The target was a bacterial DNA-binding helix-turn-helix protein.

Target sequence: MIDFEDFLKEQLKDPDFRAEMEKLEPQYQLERAIIKARLEDGITQKDLAKRTNTTQAVISRVESGSVSPSLKTVNKIAMALGKKLKIEFV

Starting minibinder sequence: SDKDKVRVKAKAKVPADDGDPDKEKTIEKEAEIDKSKVPEEVDFEQVDKLLPYSKRFLQFVLVAFLSLAEKAEGEEYVNTANRVFILREALKEK

A model of the two together, with the target as the first chain:
């Protein structure tokens, strides 16, 4: 059985699907990176909020894409999750 | 069999075309999925792999996969239909 990520990559070859996906970037990549790192640490949004001295509501809004957080906030979240923020223009 | 047909509806909010980050539009799709063509119950190992994805991304992908299922045949249909049910289970965790 093909892995979901591999199946998704195949669907990105469809130009209509790809165009809609591009409208979600780059904030989608940020959302996924934060959620993935938090789950790897086995912590809740509330726990991450404590680590970053903010509220669960702020973390929830960042993870859902409801707000566009400042670069300082993104870096603080990354450091709280043991990650380094790397930014590239491609 | 009609009892093997499942009607699936999905809605997603995506950025509006004008680029305003505070503006969203709703996309939606409804399709009838033939469950008899997927060989097994939901693979929860695959559901777990979806947990790092945001709710709005999974909703968008579900809408897109319903549209693809209407066009798909054979093996592509089976794969797409299976993923629709996996997505639905993952969204219950959001």
């Amino acid at each position: 059985m093909i892995d979901f990520e591999d199946f998704l990559k195949e669907q990105l070859k469809d130009p209509d699907f790809r165009a809609e996906m591009e409208k979600l970037e780059p904030q989608y990549q940020l959302e996924r990176a934060i959620i993935k790192a938090r789950l790897e640490d086995g912590i809740t949004q509330k726990d991450l909020a404590k680590r970053t001295n903010t509220t669960q509501a702020v973390i929830s809004r960042v993870e859902s894409g409801s707000v566009s957080p400042s670069l300082k906030t993104v870096n603080k979240i990354a450091m709280a999750l043991g990650k380094k923020l790397k930014i590239e223009f491609v | 069999s009609d009892k093997d047909k499942v009607r699936v509806k999905a809605k997603a909010k995506v950025p509006a075309d004008d680029g305003d980050p505070d503006k969203e539009k709703t996309i939606e799709k409804e399709a009838e999925i033939d469950k008899s063509k997927v060989p097994e119950e939901v693979d929860f190992e695959q559901v777990d792999k979806l947990l790092p994805y945001s709710k709005r991304f999974l909703q968008f992908v579900l809408v897109a996969f319903l549209s693809l299922a209407e066009k798909a045949e054979g093996e592509e249909y089976v794969n797409t239909a299976n993923r629709v049910f996996i997505l639905r289970e993952a969204l219950k965790e959001k």

All structures and outcomes here were predicted rather than measured, and real binding may differ.

The first trial made the substitution L50Q in the binder's first helix, and the modeled complex suggested looser binding than for the starting design, which served as the baseline. L50 had rested against target F4, whereas the glutamine variant could not be placed reliably on the target. A polar amide was probably a poor replacement for a hydrocarbon side chain beside an aromatic ring. Leucine stayed.

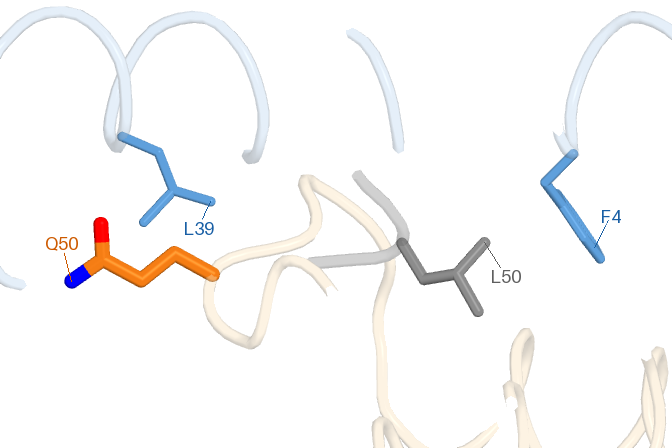
L50Q laid onto the earlier pose near target F4 and L39, with the old side chain gray, the new one orange and target residues blue. In every panel, a dashed line is a polar contact in that particular model; some don't hold up in repeat predictions, and the text doesn't count them.

When it came to E40D with F60V, predicted binding stayed about where it was. Binder position 40, in a loop, made no consistent target contact with either acid. In the second helix, F60 had reached target F17, E20, M21 and L24, and the smaller valine kept only M21 and L24. Binder K55 and R56 gained contacts with target S64, which may have offset the loss. Neither substitution was carried forward.

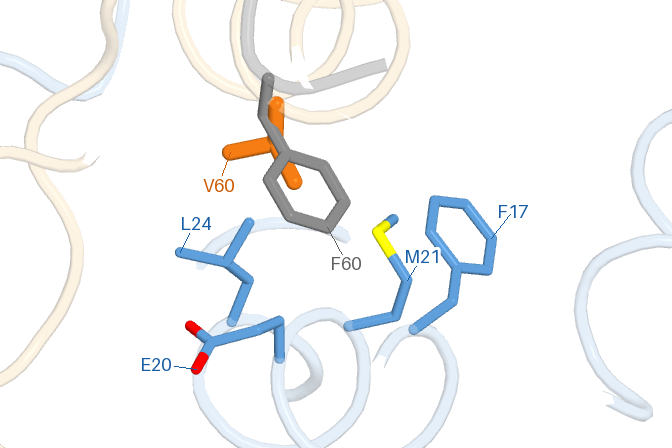
Binder F60V with target F17, E20, M21 and L24.

The next trial made F57L, which on this prediction would weaken binding. F57, in the binder's second helix, had lain against target M21 and Y28, and the leucine variant gave no dependable bound arrangement. Since leucine is also hydrophobic, the result suggested that the size or flat face of the ring mattered. The baseline kept F57.

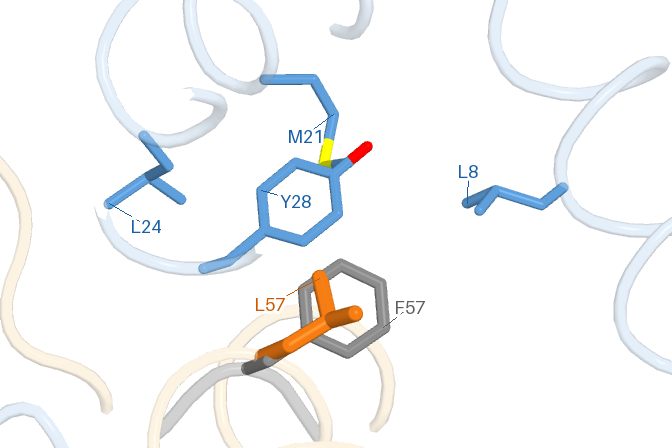
Binder F57L with target L8, M21, L24 and Y28.

The K49Y variant's predicted grip on the target was about as tight as before. K49, in the binder's first helix, had formed a salt bridge with target D3. Tyrosine instead leaned on target F4 and E5 and hydrogen-bonded to E5, while binder Y53 lost its hydrogen bonds to target E5 and R32. The exchange appeared roughly even, and lysine remained.

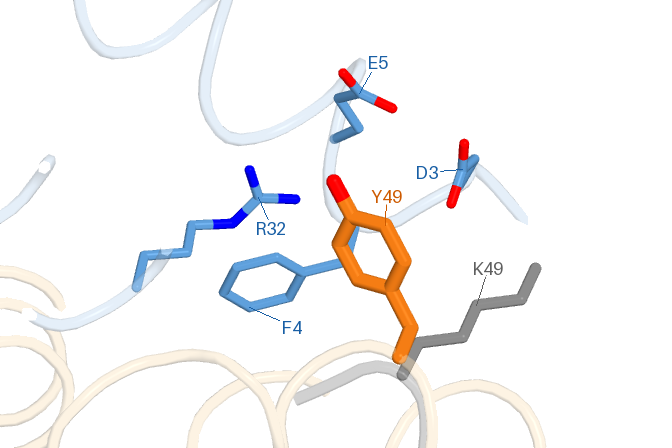
Binder K49Y with target D3, F4, E5 and R32.

Here L51V and F65K together kept computed binding steady. Position 51, in the binder's first helix, only grazed target I35 and L39 with either side chain. In the second helix, F65 had touched target F4, F7 and Q11, whereas lysine retained only F7, perhaps through its hydrocarbon stem. New contacts from binder Y53 to target F4, and from binder K55 and R56 to target S64, may have compensated. The pair was set aside.

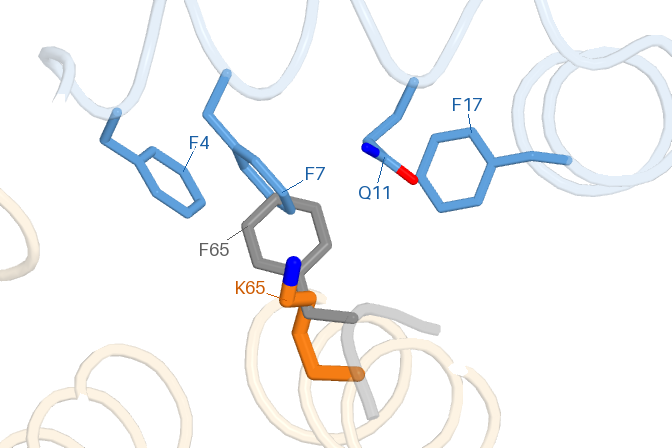
Binder F65K with target F4, F7, Q11 and F17.

With F57L and F60V combined, affinity for the target was expected to decrease. These rings on the binder's second helix had together covered target F17, E20, M21, L24 and Y28, and no trustworthy complex emerged once both were replaced. F57L had been unfavorable alone, while F60V had been tolerated alongside E40D, so position 57 was the likelier cause. Both phenylalanines were retained.

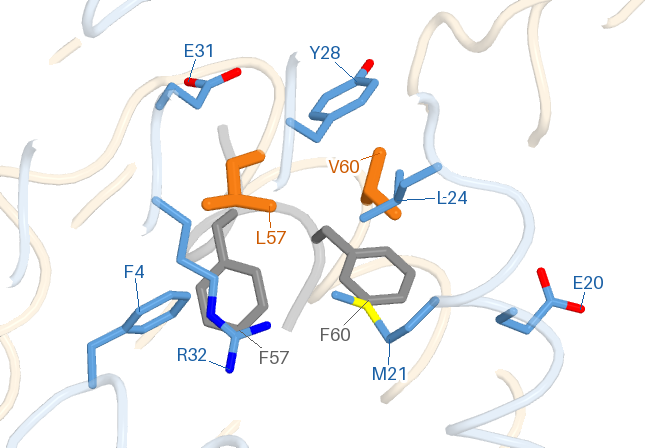
Binder F57L and F60V with target F4, E20, M21, L24, Y28, E31 and R32.

For S54V with T80V, the modeling suggested much looser binding than the baseline. S54, in the loop before the binder's second helix, had hydrogen-bonded to target E31, while T80 in the third helix had only brushed target F7. The variant's placement was too uncertain to assign contacts. Valine has no hydroxyl to offer a carboxylate, so losing the bond to E31 was a plausible cause, although neither substitution was tested alone. Both were dropped.

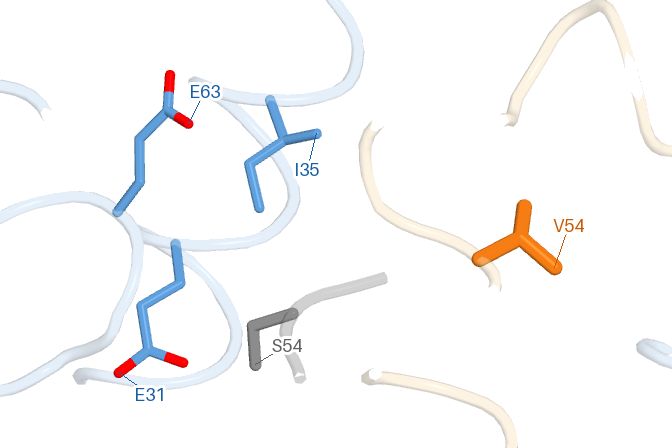
Binder S54V laid onto the earlier pose, with target E31, I35 and E63.

As for P52V, modeled binding remained much as it had been. Proline in this binder loop had sat against target K36 and L39, whereas valine made only glancing contact with target R32, I35, K36 and L39. Nearby, binder S54 and R56 picked up contacts with target S64. The proline's packing thus seemed dispensable, but valine offered no advantage and was not kept.

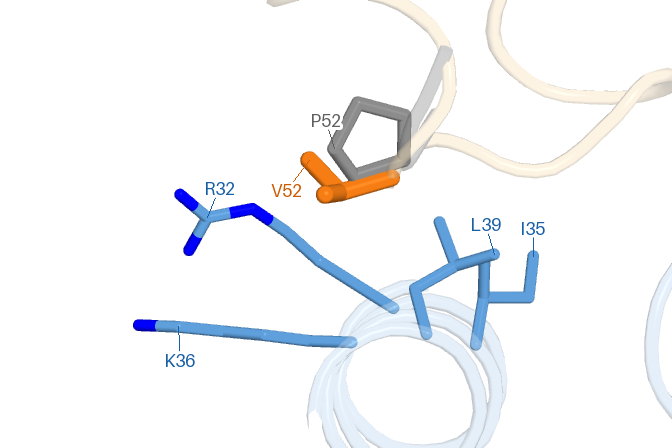
Binder P52V with target R32, I35, K36 and L39.

R56Y, on this prediction, would make binding little different. Arginine near the start of the binder's second helix had formed a salt bridge with target E31. Tyrosine lay along target S64, G65 and S66 instead, and its backbone hydrogen-bonded to that of S64. Contact with this stretch apparently made up for the missing charge pair. The baseline was unchanged.

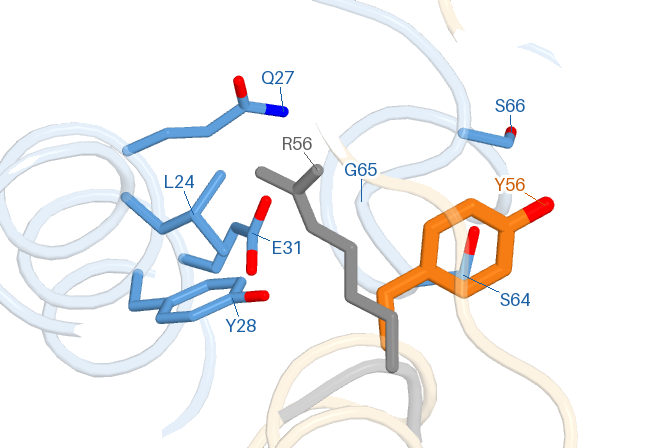
Binder R56Y with target L24, Q27, Y28, E31, S64, G65 and S66.

The K49L variant's computed hold was neither clearly tighter nor looser than before. Leucine gave up the binder's salt bridge to target D3 and found no lasting contact in its place. Together with K49Y, this suggested that the bridge contributed little, as is common for charge pairs that compete with water. K49 again stayed.

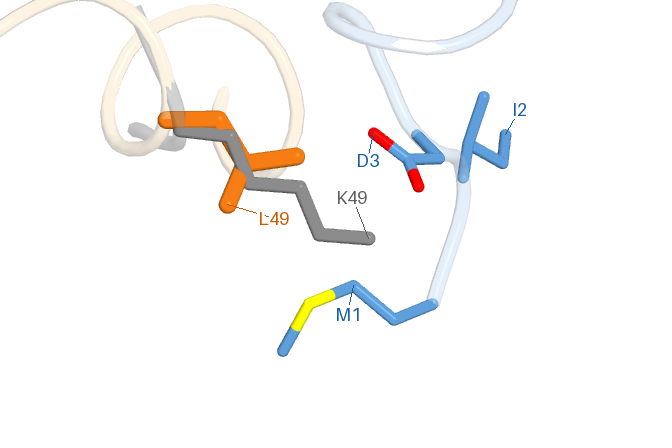
Binder K49L with target M1, I2 and D3.

Here P52K left predicted binding level. The binder loop traded proline's contacts with target K36 and L39 for a salt bridge to target E5 and packing against target R32. Elsewhere, binder D17 lost its salt bridge to target K23, and binder Y53 its hydrogen bond to R32. Gains and losses seemed to cancel, and the substitution was not adopted.

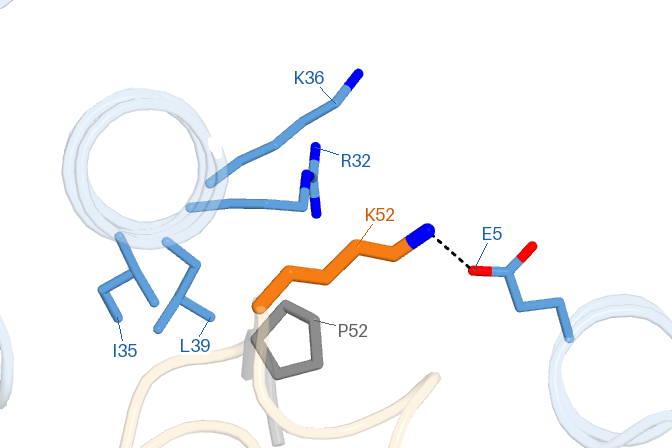
Binder P52K with target E5, R32, I35, K36 and L39.

In the case of E40K, affinity was expected to stay put. Neither glutamate nor lysine in this binder loop engaged the target consistently, although some contacts shifted elsewhere, several around target F4. As with the earlier aspartate, the position was probably too far from the interface to matter much. The starting design remained the baseline.

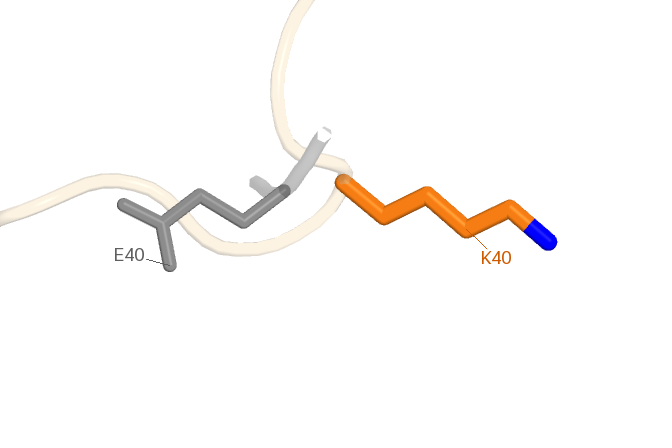
E40K with the old binder laid onto the new pose and no target residue near enough to draw.

The modeled complex suggested that A64R, versus the baseline, tightened binding to the target. Alanine in the binder's second helix had touched only target F17. Arginine preserved that contact, hydrogen-bonded to target Q11 and formed a salt bridge with target D14. Its long stem and charged tip plausibly suited a site where an aromatic ring lay beside polar groups. A64R was carried into the new baseline.

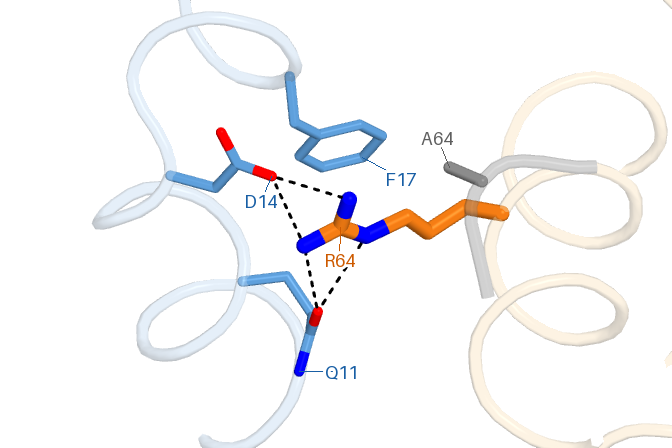
Binder A64R with target Q11, D14 and F17.

When it came to V14L with S54N, predicted binding got much worse. Position 14, on the binder's first strand, touched target L24 both before and after. Asparagine at binder position 54 kept the hydrogen bond to target E31 and added one to the backbone of target E63, so the contacts did not explain the decline. Both trials that replaced S54 fared very poorly, hinting at a need for serine's small, polar side chain, but each included another substitution. The pair was discarded.

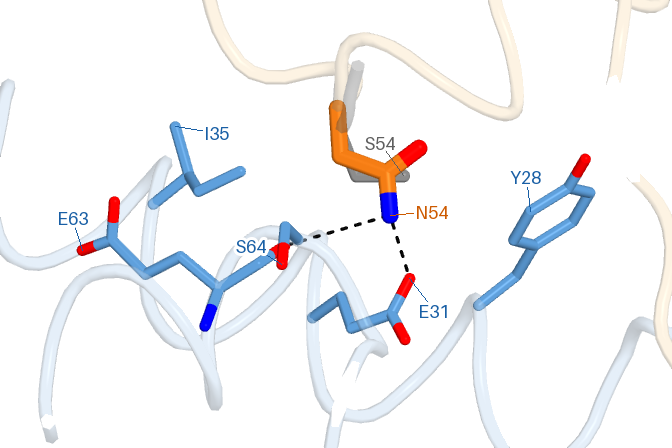
Binder S54N with target Y28, E31, I35, E63 and S64.

R56N with E76F would, on this prediction, make binding stronger. Binder R56 had touched target Q27 and G65 and paired with target E31; asparagine instead made a hydrogen bond from its own backbone to that of target S64. In the binder's third helix, E76 had lacked a regular partner, whereas phenylalanine settled against target F7 and Q11. Binder F60 and V61 also reached target Y28 and L8, respectively. Broader hydrophobic coverage was a reasonable explanation, but the trial could not divide the credit. Both substitutions joined A64R in the baseline.

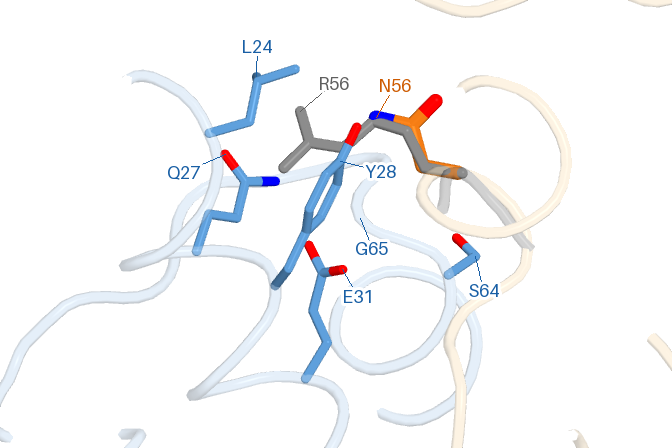
Binder R56N with target L24, Q27, Y28, E31, S64 and G65.

On this baseline, the F57L variant's predicted grip was far looser than before. Leucine still met target M21 and Y28, although binder F60 lost contact with Y28 and binder K55 with target S64. Touching the same residues does not guarantee an equally good fit, and the ring probably filled this space more completely than a branched side chain could. F57 was kept.

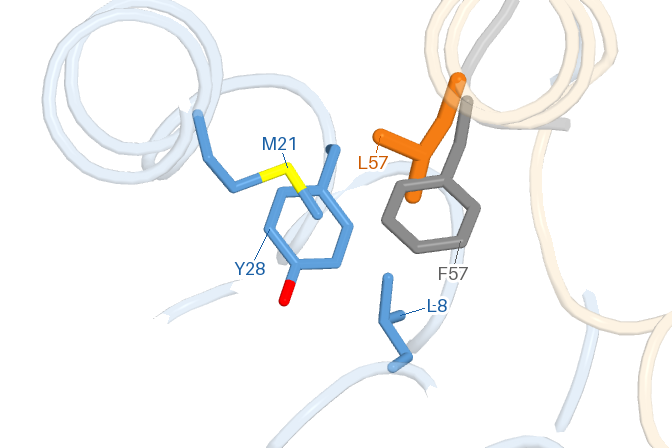
Binder F57L with target L8, M21 and Y28.

Here P15M held modeled binding about steady. Proline on the binder's first strand had rested on target L24, and methionine touched the neighboring K23 instead, with no other contacts changing. One peripheral contact seemed about as useful as the other, so the baseline stood.

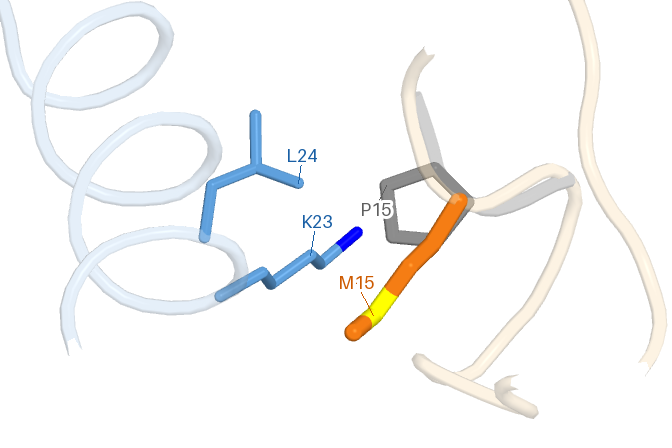
Binder P15M with target K23 and L24.

With R83H, affinity for the target was expected to increase. Arginine in the binder's third helix had lain against target F4 and F7 and hydrogen-bonded to the backbone of target I2. Histidine retained these interactions and added a hydrogen bond to the backbone of F4. Binder N79 also engaged I2 through packing and a bond to its backbone, and binder F57 reached target F4. The compact ring, able to donate and accept hydrogen bonds, may have let the target's N-terminal segment sit more snugly. R83H entered the baseline.

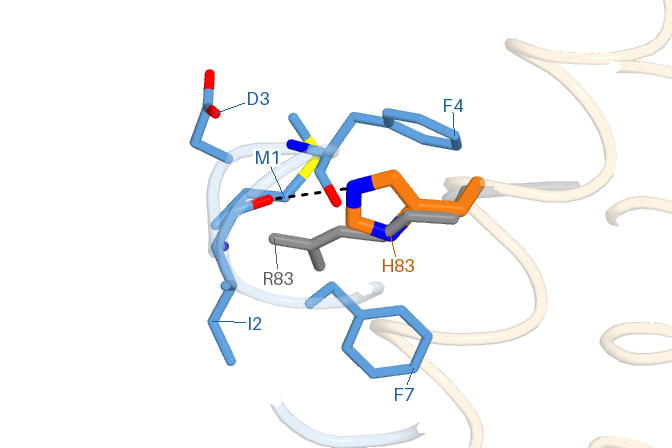
Binder R83H with target M1, I2, D3, F4 and F7.

The modeled complex suggested that F57I greatly loosened binding relative to that baseline. Binder F57 had contacted target F4, M21 and Y28, whereas isoleucine touched target L24 and Y28. Binder N56 also lost its packing on target S64 and its hydrogen bond to the backbone of target G65, and new contacts around target M1 and D3 apparently did not compensate. As with leucine, a branched aliphatic group seemed unable to stand in for the ring. The substitution was rejected.

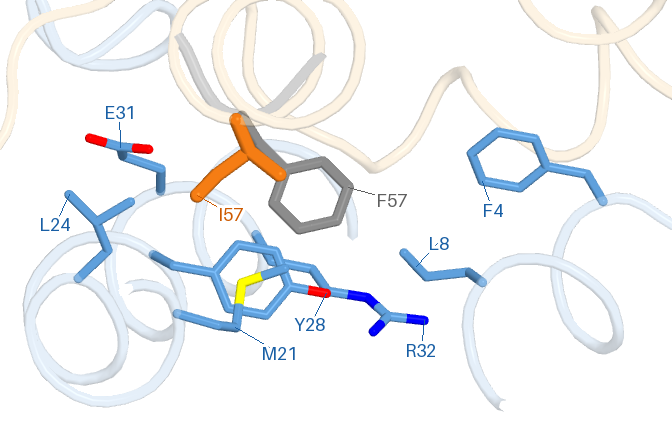
Binder F57I with target F4, L8, M21, L24, Y28, E31 and R32.

The best design overall carried R56N, A64R, E76F and R83H. It was predicted to bind far better than the starting design, and its interface was modeled with confidence.

Final minibinder sequence: SDKDKVRVKAKAKVPADDGDPDKEKTIEKEAEIDKSKVPEEVDFEQVDKLLPYSKNFLQFVLVRFLSLAEKAEGEFYVNTANHVFILREALKEK

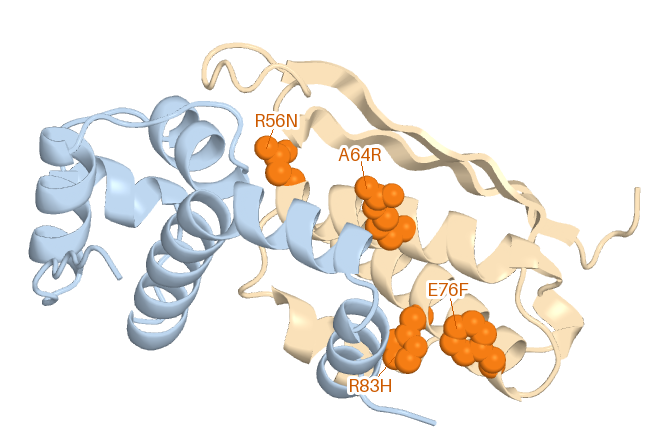
The whole final complex, with the target pale blue, the binder pale orange and the side chains changed by R56N, A64R, E76F and R83H as orange spheres.

Taken together, the predictions favored a binder that covered the target's hydrophobic surface at F4, F7, L8, F17, M21, L24 and Y28. The clearest preference was for phenylalanine at binder position 57, set against target F4, M21 and Y28. A nonpolar leucine was favored at binder position 50, also beside target F4. Binder F60, V61 and F65 extended this coverage, although F60 and F65 each tolerated a replacement in a paired trial.

Around that core, the predictions favored histidine at binder position 83, bonded to the target's N-terminal backbone, and arginine at position 64 beside target F17, though its polar contacts with target Q11 and D14 did not persist in the final model. Binder N56, against target S64 and G65, and binder F76, against target F7 and Q11, were favored as a pair. Serine at binder position 54, hydrogen-bonded to target E31, appeared worth preserving, again on the evidence of paired substitutions only.

The substitutions tried at binder positions 15, 40, 49 and 52 made little predicted difference, even when they added or removed a salt bridge. The changes to avoid, on these predictions, were leucine or isoleucine in place of the ring at binder position 57, a polar amide at position 50 and, less certainly, anything bulkier than serine at position 54.